# An antibody Fv against a GRAM domain-containing protein

A histidine in one loop of the target sat where the two chains of the starting antibody Fv met, and it made contact with both. The target was a GRAM domain-containing protein from a Marinimicrobia bacterium, possibly a single domain of it. All structures and binding changes described here came from a computer's assessment of predicted interfaces, and none was measured.

Target sequence: MNNTYYATEAEITCTGNDRVVTAEIDNFKFQDSLTAFIATNKIPMKWTGRVYVGNAHGMEFTTPGPKELAKAFSRRR

Starting design: VH: QVQLQQSGAELVKPGASVKLSCKASGYSLDFDDIHWVKQRPGQGLEWIGEIDTYDGSTNYNQIFEGKATLTVDKSSTTAYLQLSSLTSEDSAVYYCARQDDYLIVMAYWGQGTSVTVSS VL: DIVMTQSPSSLTVTAGEKVTMTCKSSQSLFIEFVGLNLLTWYQQIPGQPPKLLIYWASTRASGVPDRFTGSGSGTDFTLTISSVQAEDLAVYYCQNLLSRRRTFGVGTKLELK

Folding the sequences together gives this model.
Amino acid sequence: MNNTYYATEAEITCTGNDRVVTAEIDNFKFQDSLTAFIATNKIPMKWTGRVYVGNAHGMEFTTPGPKELAKAFSRRR
Amino acid sequence: QVQLQQSGAELVKPGASVKLSCKASGYSLDFDDIHWVKQRPGQGLEWIGEIDTYDGSTNYNQIFEGKATLTVDKSSTTAYLQLSSLTSEDSAVYYCARQDDYLIVMAYWGQGTSVTVSS
Amino acid sequence: DIVMTQSPSSLTVTAGEKVTMTCKSSQSLFIEFVGLNLLTWYQQIPGQPPKLLIYWASTRASGVPDRFTGSGSGTDFTLTISSVQAEDLAVYYCQNLLSRRRTFGVGTKLELK
Repeated sequence: MNNTYYATEAEITCTGNDRVVTAEIDNFKFQDSLTAFIATNKIPMKWTGRVYVGNAHGMEFTTPGPKELAKAFSRRR
Repeated sequence: QVQLQQSGAELVKPGASVKLSCKASGYSLDFDDIHWVKQRPGQGLEWIGEIDTYDGSTNYNQIFEGKATLTVDKSSTTAYLQLSSLTSEDSAVYYCARQDDYLIVMAYWGQGTSVTVSS
Repeated sequence: DIVMTQSPSSLTVTAGEKVTMTCKSSQSLFIEFVGLNLLTWYQQIPGQPPKLLIYWASTRASGVPDRFTGSGSGTDFTLTISSVQAEDLAVYYCQNLLSRRRTFGVGTKLELK
């Protein structure tokens, strides 16, 4: 059984301008969904088979998701 | 078309509690935040807080913590504002507003509910 | 908390005049990541709920006449009505949507002579 741990942040790209930020994430479900916090707004993001995608502020956002940690413990509530 | 229908006017006594409702019509809007705003007679707008209609998580203006409680019933598409320990300072019109989930703005407003606290 | 300061508190003008009112935030409302100012303007006609007027500082909401213009960036924002009409009698509020506490300004009341 693999105990896989993930970072609590992810790199989020705004596809309209190609800018990237590191944002706190929550409710991560591998290859399904996550929530990103951008400027204090919760942005739900869904897995598309390649990246997670979400929309807010008239913009599209993408992320590859949080990085896998080498047996490090990552905790989020 | 999206509409927010708020409950009727309330006349209540000091120290009581009241629960105001905001019913959304248009089922596609179950996933947006609902905001609540207070307006005392002749005064400006005061943001109370918001509730995520999907998971029920809340975000309150600090001055309303302990005074206001936001809840949602997804099955009836209705958001609620409960006000506790009422005083005359709670006499106001209370609005609900629905956040547009794409633009992230308070785009749709209910008609308001008047609450009068009198001894 | 981001404090929103509106001025003047009231304006009395003649129909057809140009009016300008300001809104200042205690912190920048510009989000470089998306290139937007998260500042909204609302119109509240007496006896009615607030109505969304302008969002992202300068984008008119649907159905808003083009005599309404929002401008500004960062901490300093302006609402301009190029030719005031009788139906523009209202209180105008700005609101920050950047911080978790979605604070309003105290409003500018527009009256006609």

Numbering runs sequentially along each chain and follows no antibody scheme. Binder residues are marked VH or VL, and all others belong to the target. Each round was compared with the parent sequence, the best design up to that point.

The histidine, H57, and its neighbour G58 met CDR-H3, CDR-L1 and CDR-L2. CDR-L1 also reached a largely hydrophobic patch on the target's strands. CDR-L3 lay along T40 and N41, and CDR-H2 faced K42.

## The light-chain loops

In round 1, variant VL L36F was predicted to be affinity-lowering. The CDR-L1 leucine had packed against H57, but the phenylalanine variant could not be placed on the target with confidence. A rigid ring may have fitted poorly beside the histidine. The parent sequence was kept.

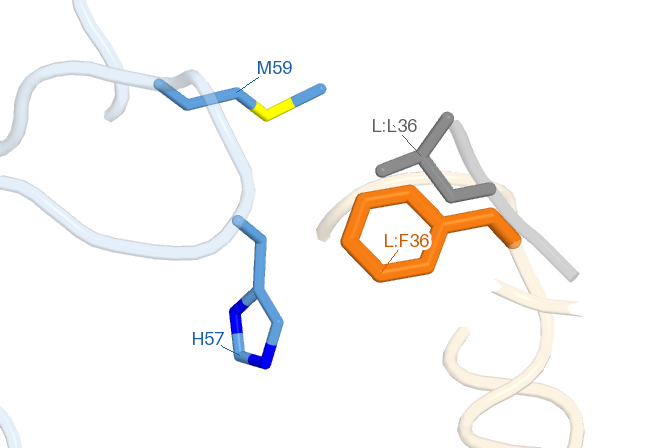
VL L36F beside target H57 and M59, with the old side chain in gray, the new one in orange and target residues in blue. In every panel, a dashed line is a polar contact in that particular model; the description keeps to bonds found in a majority of the models.

Round 2 tested mutant VL R100K, and predicted target binding was preserved. Lysine rested against T40 as the CDR-L3 arginine had, suggesting that this contact did not need the guanidinium group. The change was not adopted.

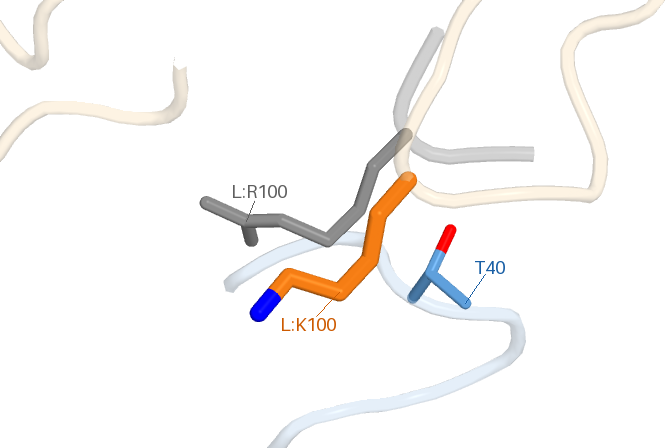
VL R100K beside target T40.

In round 3, the binder was changed by VL F33W. What followed for predicted binding was impairment, and the change was dropped. The phenylalanine had nestled among I12, T13, C14, R19, V20, V21, I38 and F61, with a backbone hydrogen bond to N17. Tryptophan gave no reliable pose, perhaps because its larger ring system overfilled this pocket.

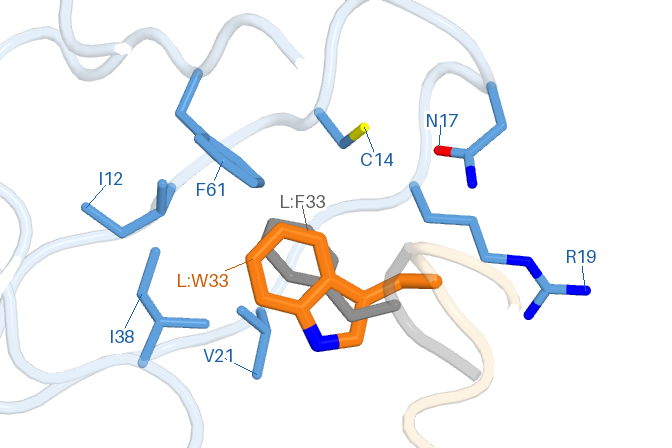
VL F33W among target I12, C14, N17, R19, V21, I38 and F61.

## CDR-H3 and the light-chain contacts

Round 4's variant, VH Y102E with VL E32S, was classed as affinity-lowering in the prediction and discarded. The CDR-H3 tyrosine had packed on N55 and G58 and formed hydrogen bonds with the backbone of H57 and G58. VL E32 had made a backbone hydrogen bond to R19. No dependable pose emerged, and the effects of the two changes could not be separated.

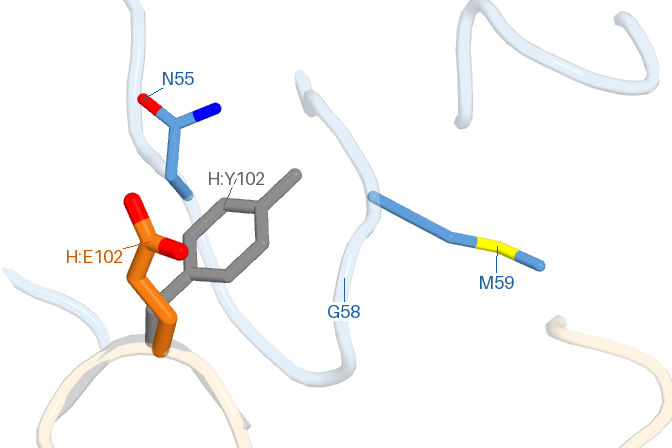
VH Y102E near target N55, G58 and M59.

For the round 5 mutant, VH Y102V with VL R100K, computed binding was diminished. The complex was again unresolved, and the parent sequence stood. Because VL R100K had been neutral alone, the valine was the likelier cause. Glycine leaves the target backbone exposed at G58, offering a flat surface that a ring can cover and a short, branched side chain probably cannot.

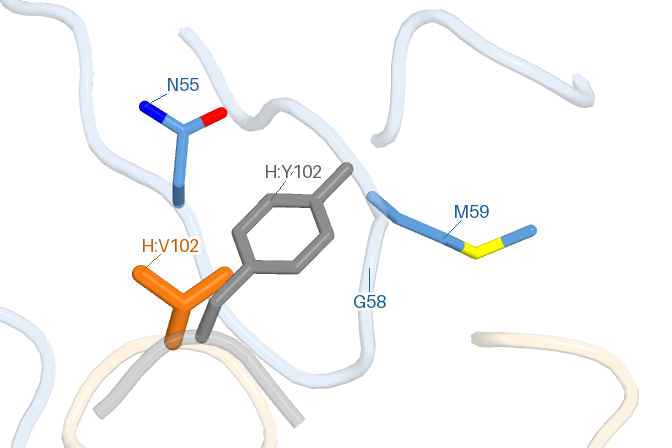
VH Y102V near target N55, G58 and M59.

Round 6 introduced VH Y102N and VL E32G. The predicted result was impaired binding, with no trustworthy pose, and neither was kept. Asparagine could still form hydrogen bonds but lacked the tyrosine's broad packing face. Glycine may also have loosened CDR-L1 next to VL F33, so either change could have contributed.

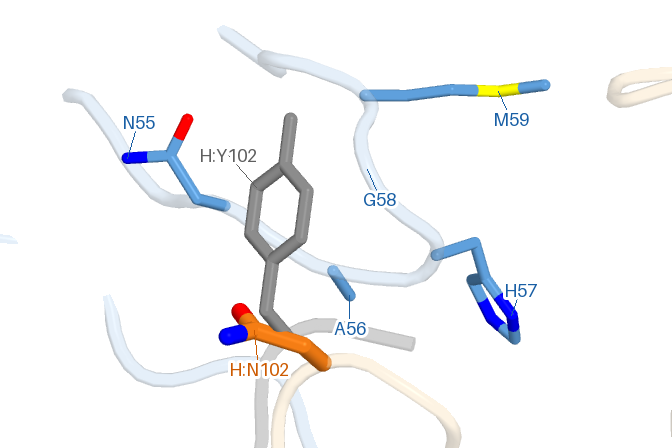
VH Y102N near target N55, A56, H57, G58 and M59.

In round 7, variant VH I104G with VL F33I was rated affinity-lowering by the model and rejected. Glycine removed the side chain that had packed on N41, A56 and H57, while isoleucine replaced the ring in the hydrophobic pocket. The binding geometry became uncertain. Lost packing at either site was a plausible cause.

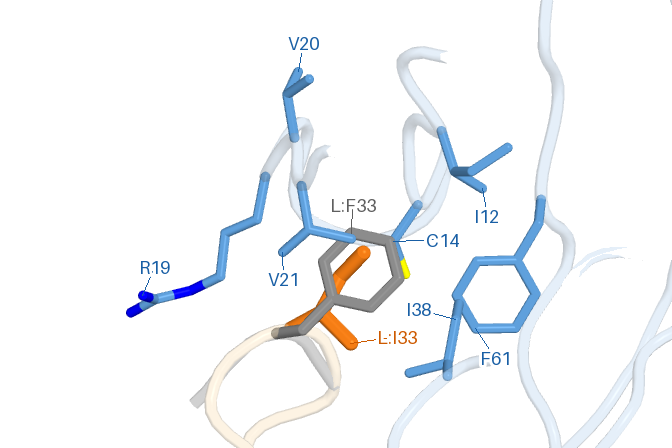
VL F33I among target I12, C14, R19, V20, V21, I38 and F61.

## CDR-H2 at K42 and the flanking loops

Mutant VH D55L, in round 8, left predicted binding about the same. The aspartate's salt bridge to K42 disappeared, as did the hydrogen bond from VH S57, and the leucine only grazed N27 and T35. However, VH D33 formed a new salt bridge to K42, VH D52 packed against that lysine, and VL L97 gained a backbone hydrogen bond to N41. These contacts apparently made up for the losses. The parent sequence was retained.

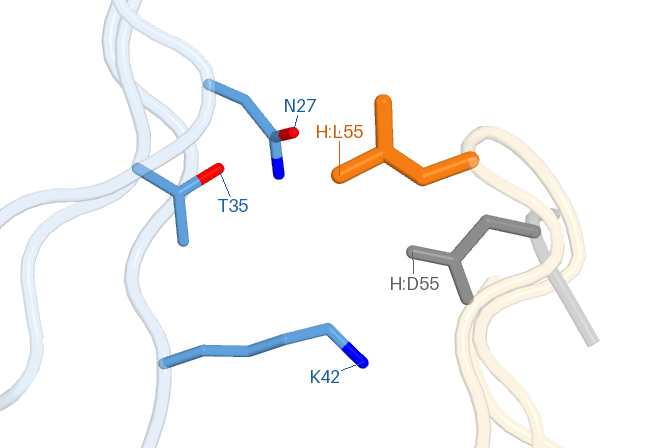
VH D55L with target N27, T35 and K42.

In round 9, the binder was changed by VH S57T and VL R100P, with no net effect on predicted binding. Threonine kept a hydroxyl group and the hydrogen bond to K42. Proline made no lasting target contact, which suggested that the packing of VL R100 on T40 contributed little. Neither change was carried forward.

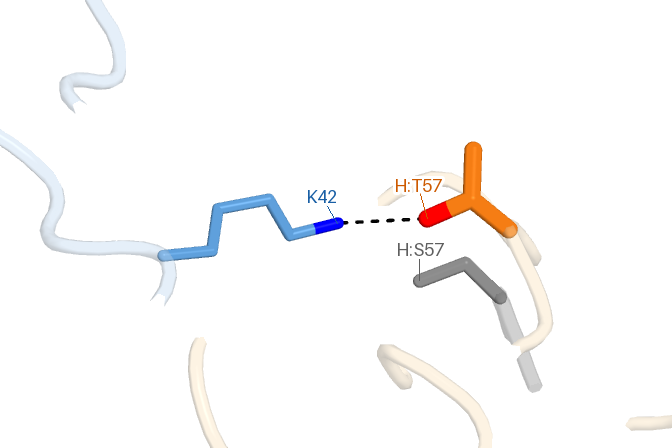
VH S57T beside target K42.

Round 10's variant, VH S57D with VH Y102S, was predicted to lower affinity and was set aside. Aspartate could in principle have paired with K42, but the pose was too uncertain to tell. Serine lacked the ring that had covered N55 and G58. Every replacement of VH Y102 had thus accompanied a predicted loss, although none had been tested alone.

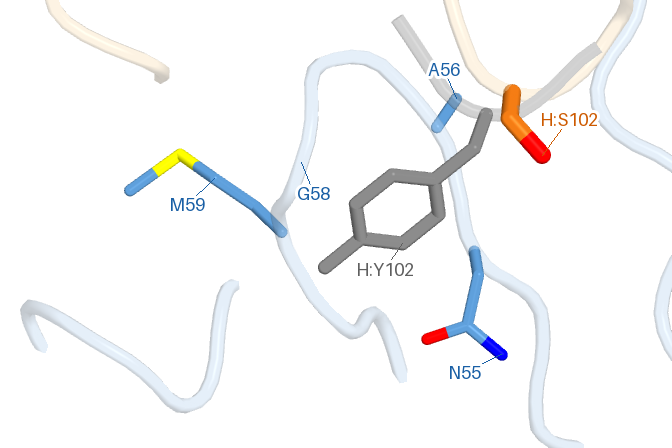
VH Y102S near target N55, A56, G58 and M59.

## CDR-L1 between R19 and H57

With mutant VL E32M plus VL R100H in round 11, modelled binding was diminished, and the pair was dropped. No well-defined complex was obtained. The original residues had supplied only a backbone hydrogen bond to R19 and seemingly dispensable packing on T40, so the contacts did not explain the result.

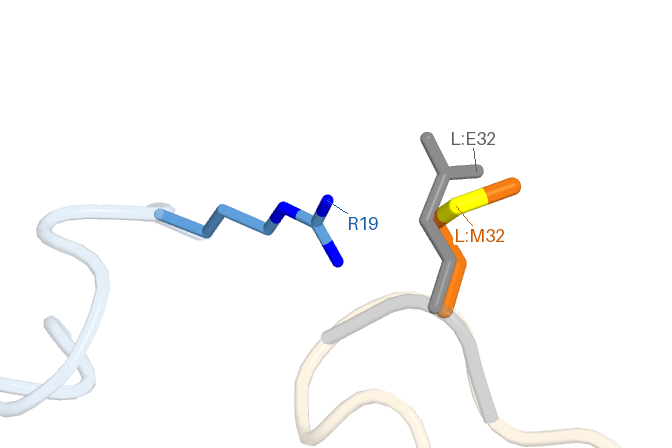
VL E32M beside target R19.

Round 12 brought in VL E32A and VL L36R. Predicted binding was enhanced, and this variant became the parent sequence. Alanine kept the backbone hydrogen bond to R19, which evidently did not require glutamate. Arginine exchanged the leucine's packing on H57 for a hydrogen bond to that residue's backbone, while VL V34 gained contact with H57 and lost it with M59. A flexible hydrogen-bond donor may have suited this position better than the ring in round 1, but neither change was tested separately.

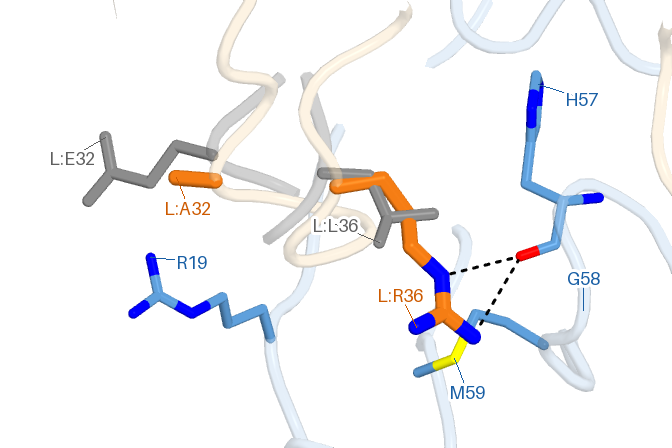
VL E32A and VL L36R with target R19, H57, G58 and M59.

In round 13, variant VL G35E was computed to be affinity-enhancing and was carried forward. Glycine had only brushed N17. Glutamate packed against N17 and formed a salt bridge with R19. The gain from this single change probably came from placing a carboxylate within reach of the arginine, where there had been no side chain.

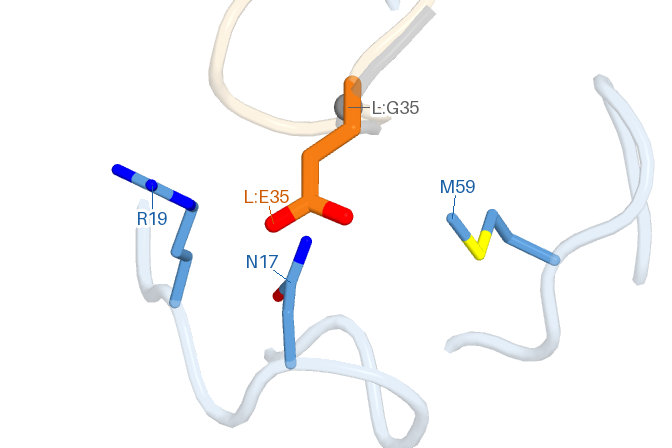
VL G35E with target N17, R19 and M59.

## Packing around A39, T40 and H57

Round 14 examined mutant VL L38V with VL R100V, for which predicted binding fell. The shorter valines scarcely reached H57 and T40, where the original side chains had packed. VL R102 also lost a hydrogen bond that it made to the T40 backbone in the parent sequence. Given the tolerance of proline at VL position 100, the reduced packing on H57 was a reasonable suspect, though unproven. Both changes were discarded.

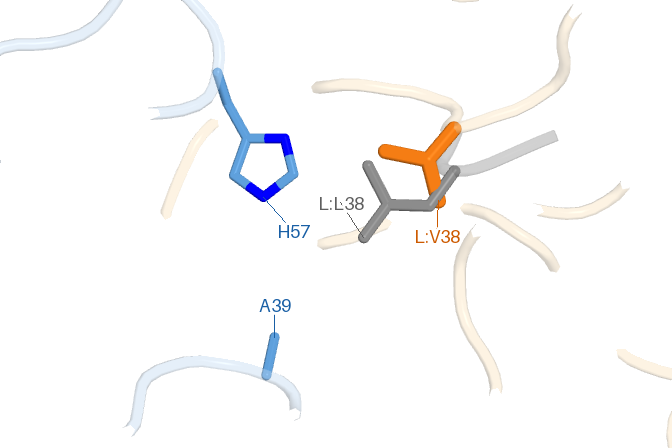
VL L38V near target A39 and H57.

In round 15, the binder was changed by VH L103F and VL I31R. A large predicted impairment followed, and the parent sequence was kept. VH L103 had lain at the fringe of H57, and VL I31 had packed on A39. The variant had no credible pose of its own. A charged side chain against the small, nonpolar A39 may have been costly, as may extra bulk in CDR-H3.

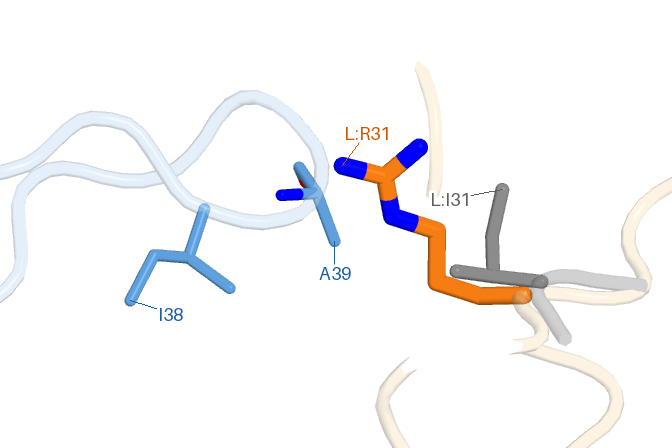
VL I31R near target I38 and A39, with the variant laid onto the earlier design's pose.

Round 16's variant, VH I104L, was affinity-lowering in the model and was not kept. Leucine packed on N41, A56 and H57 just as isoleucine had, and VH F31 gained contact with P44. However, VL R102 lost its hydrogen bonds to both the side chain and the backbone of T40. Moving the side-chain branch may have shifted the neighbouring light-chain contacts.

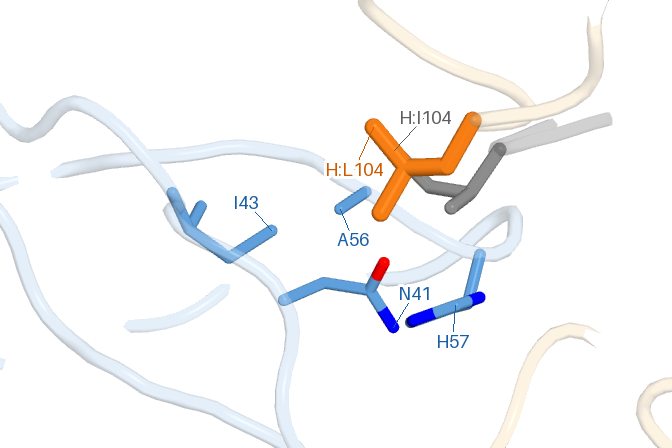
VH I104L among target N41, I43, A56 and H57.

For mutant VH D101T with VL I31L, in round 17, predicted binding was enhanced, and both changes were adopted. Threonine, like aspartate, made only marginal contact with N55 and A56, and leucine retained the packing on A39. Elsewhere, VH F31 packed on P44, and VL E35 added packing on R19. The benefit may have been indirect, since contacts at the changed positions did not account for it, and neither change could be credited alone.

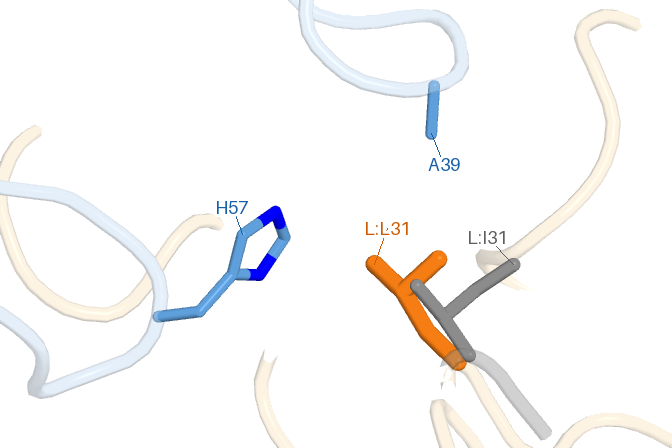
VL I31L near target A39 and H57.

## The resulting interface

The round 17 design was the best overall, with far better predicted binding than the start and a moderately confident interface. It carried VH D101T and VL I31L, E32A, G35E and L36R.

Final design: VH: QVQLQQSGAELVKPGASVKLSCKASGYSLDFDDIHWVKQRPGQGLEWIGEIDTYDGSTNYNQIFEGKATLTVDKSSTTAYLQLSSLTSEDSAVYYCARQDTYLIVMAYWGQGTSVTVSS VL: DIVMTQSPSSLTVTAGEKVTMTCKSSQSLFLAFVERNLLTWYQQIPGQPPKLLIYWASTRASGVPDRFTGSGSGTDFTLTISSVQAEDLAVYYCQNLLSRRRTFGVGTKLELK

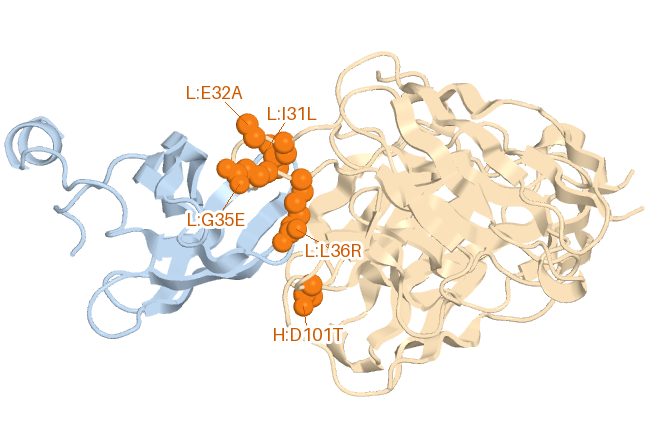
The final complex, with the target in pale blue, the binder in pale orange and side chains that differ from the start as orange spheres.

The predictions favored an interface built on VL F33 in the hydrophobic pocket and VH Y102 across N55 and G58, with VH I104 and VL L38 packed against H57. Around this core they favored glutamate at VL 35 to pair with R19. They also favored arginine at VL 36 to reach the H57 backbone, in combination with alanine at VL 32. A39 was best met by an aliphatic residue at VL 31, and T40 by hydrogen bonds from VL R102. K42 was paired with acidic residues, although the exact partners could vary, and VL 100 accepted lysine or proline.

The predictions argued against tryptophan at VL 33, phenylalanine at VL 36 and even leucine at VH 104. On the less direct evidence of paired changes, they also disfavored removing the ring at VH 102 or VL 33, shortening the side chains around H57, and combining a charge at VL 31 with added bulk at VH 103.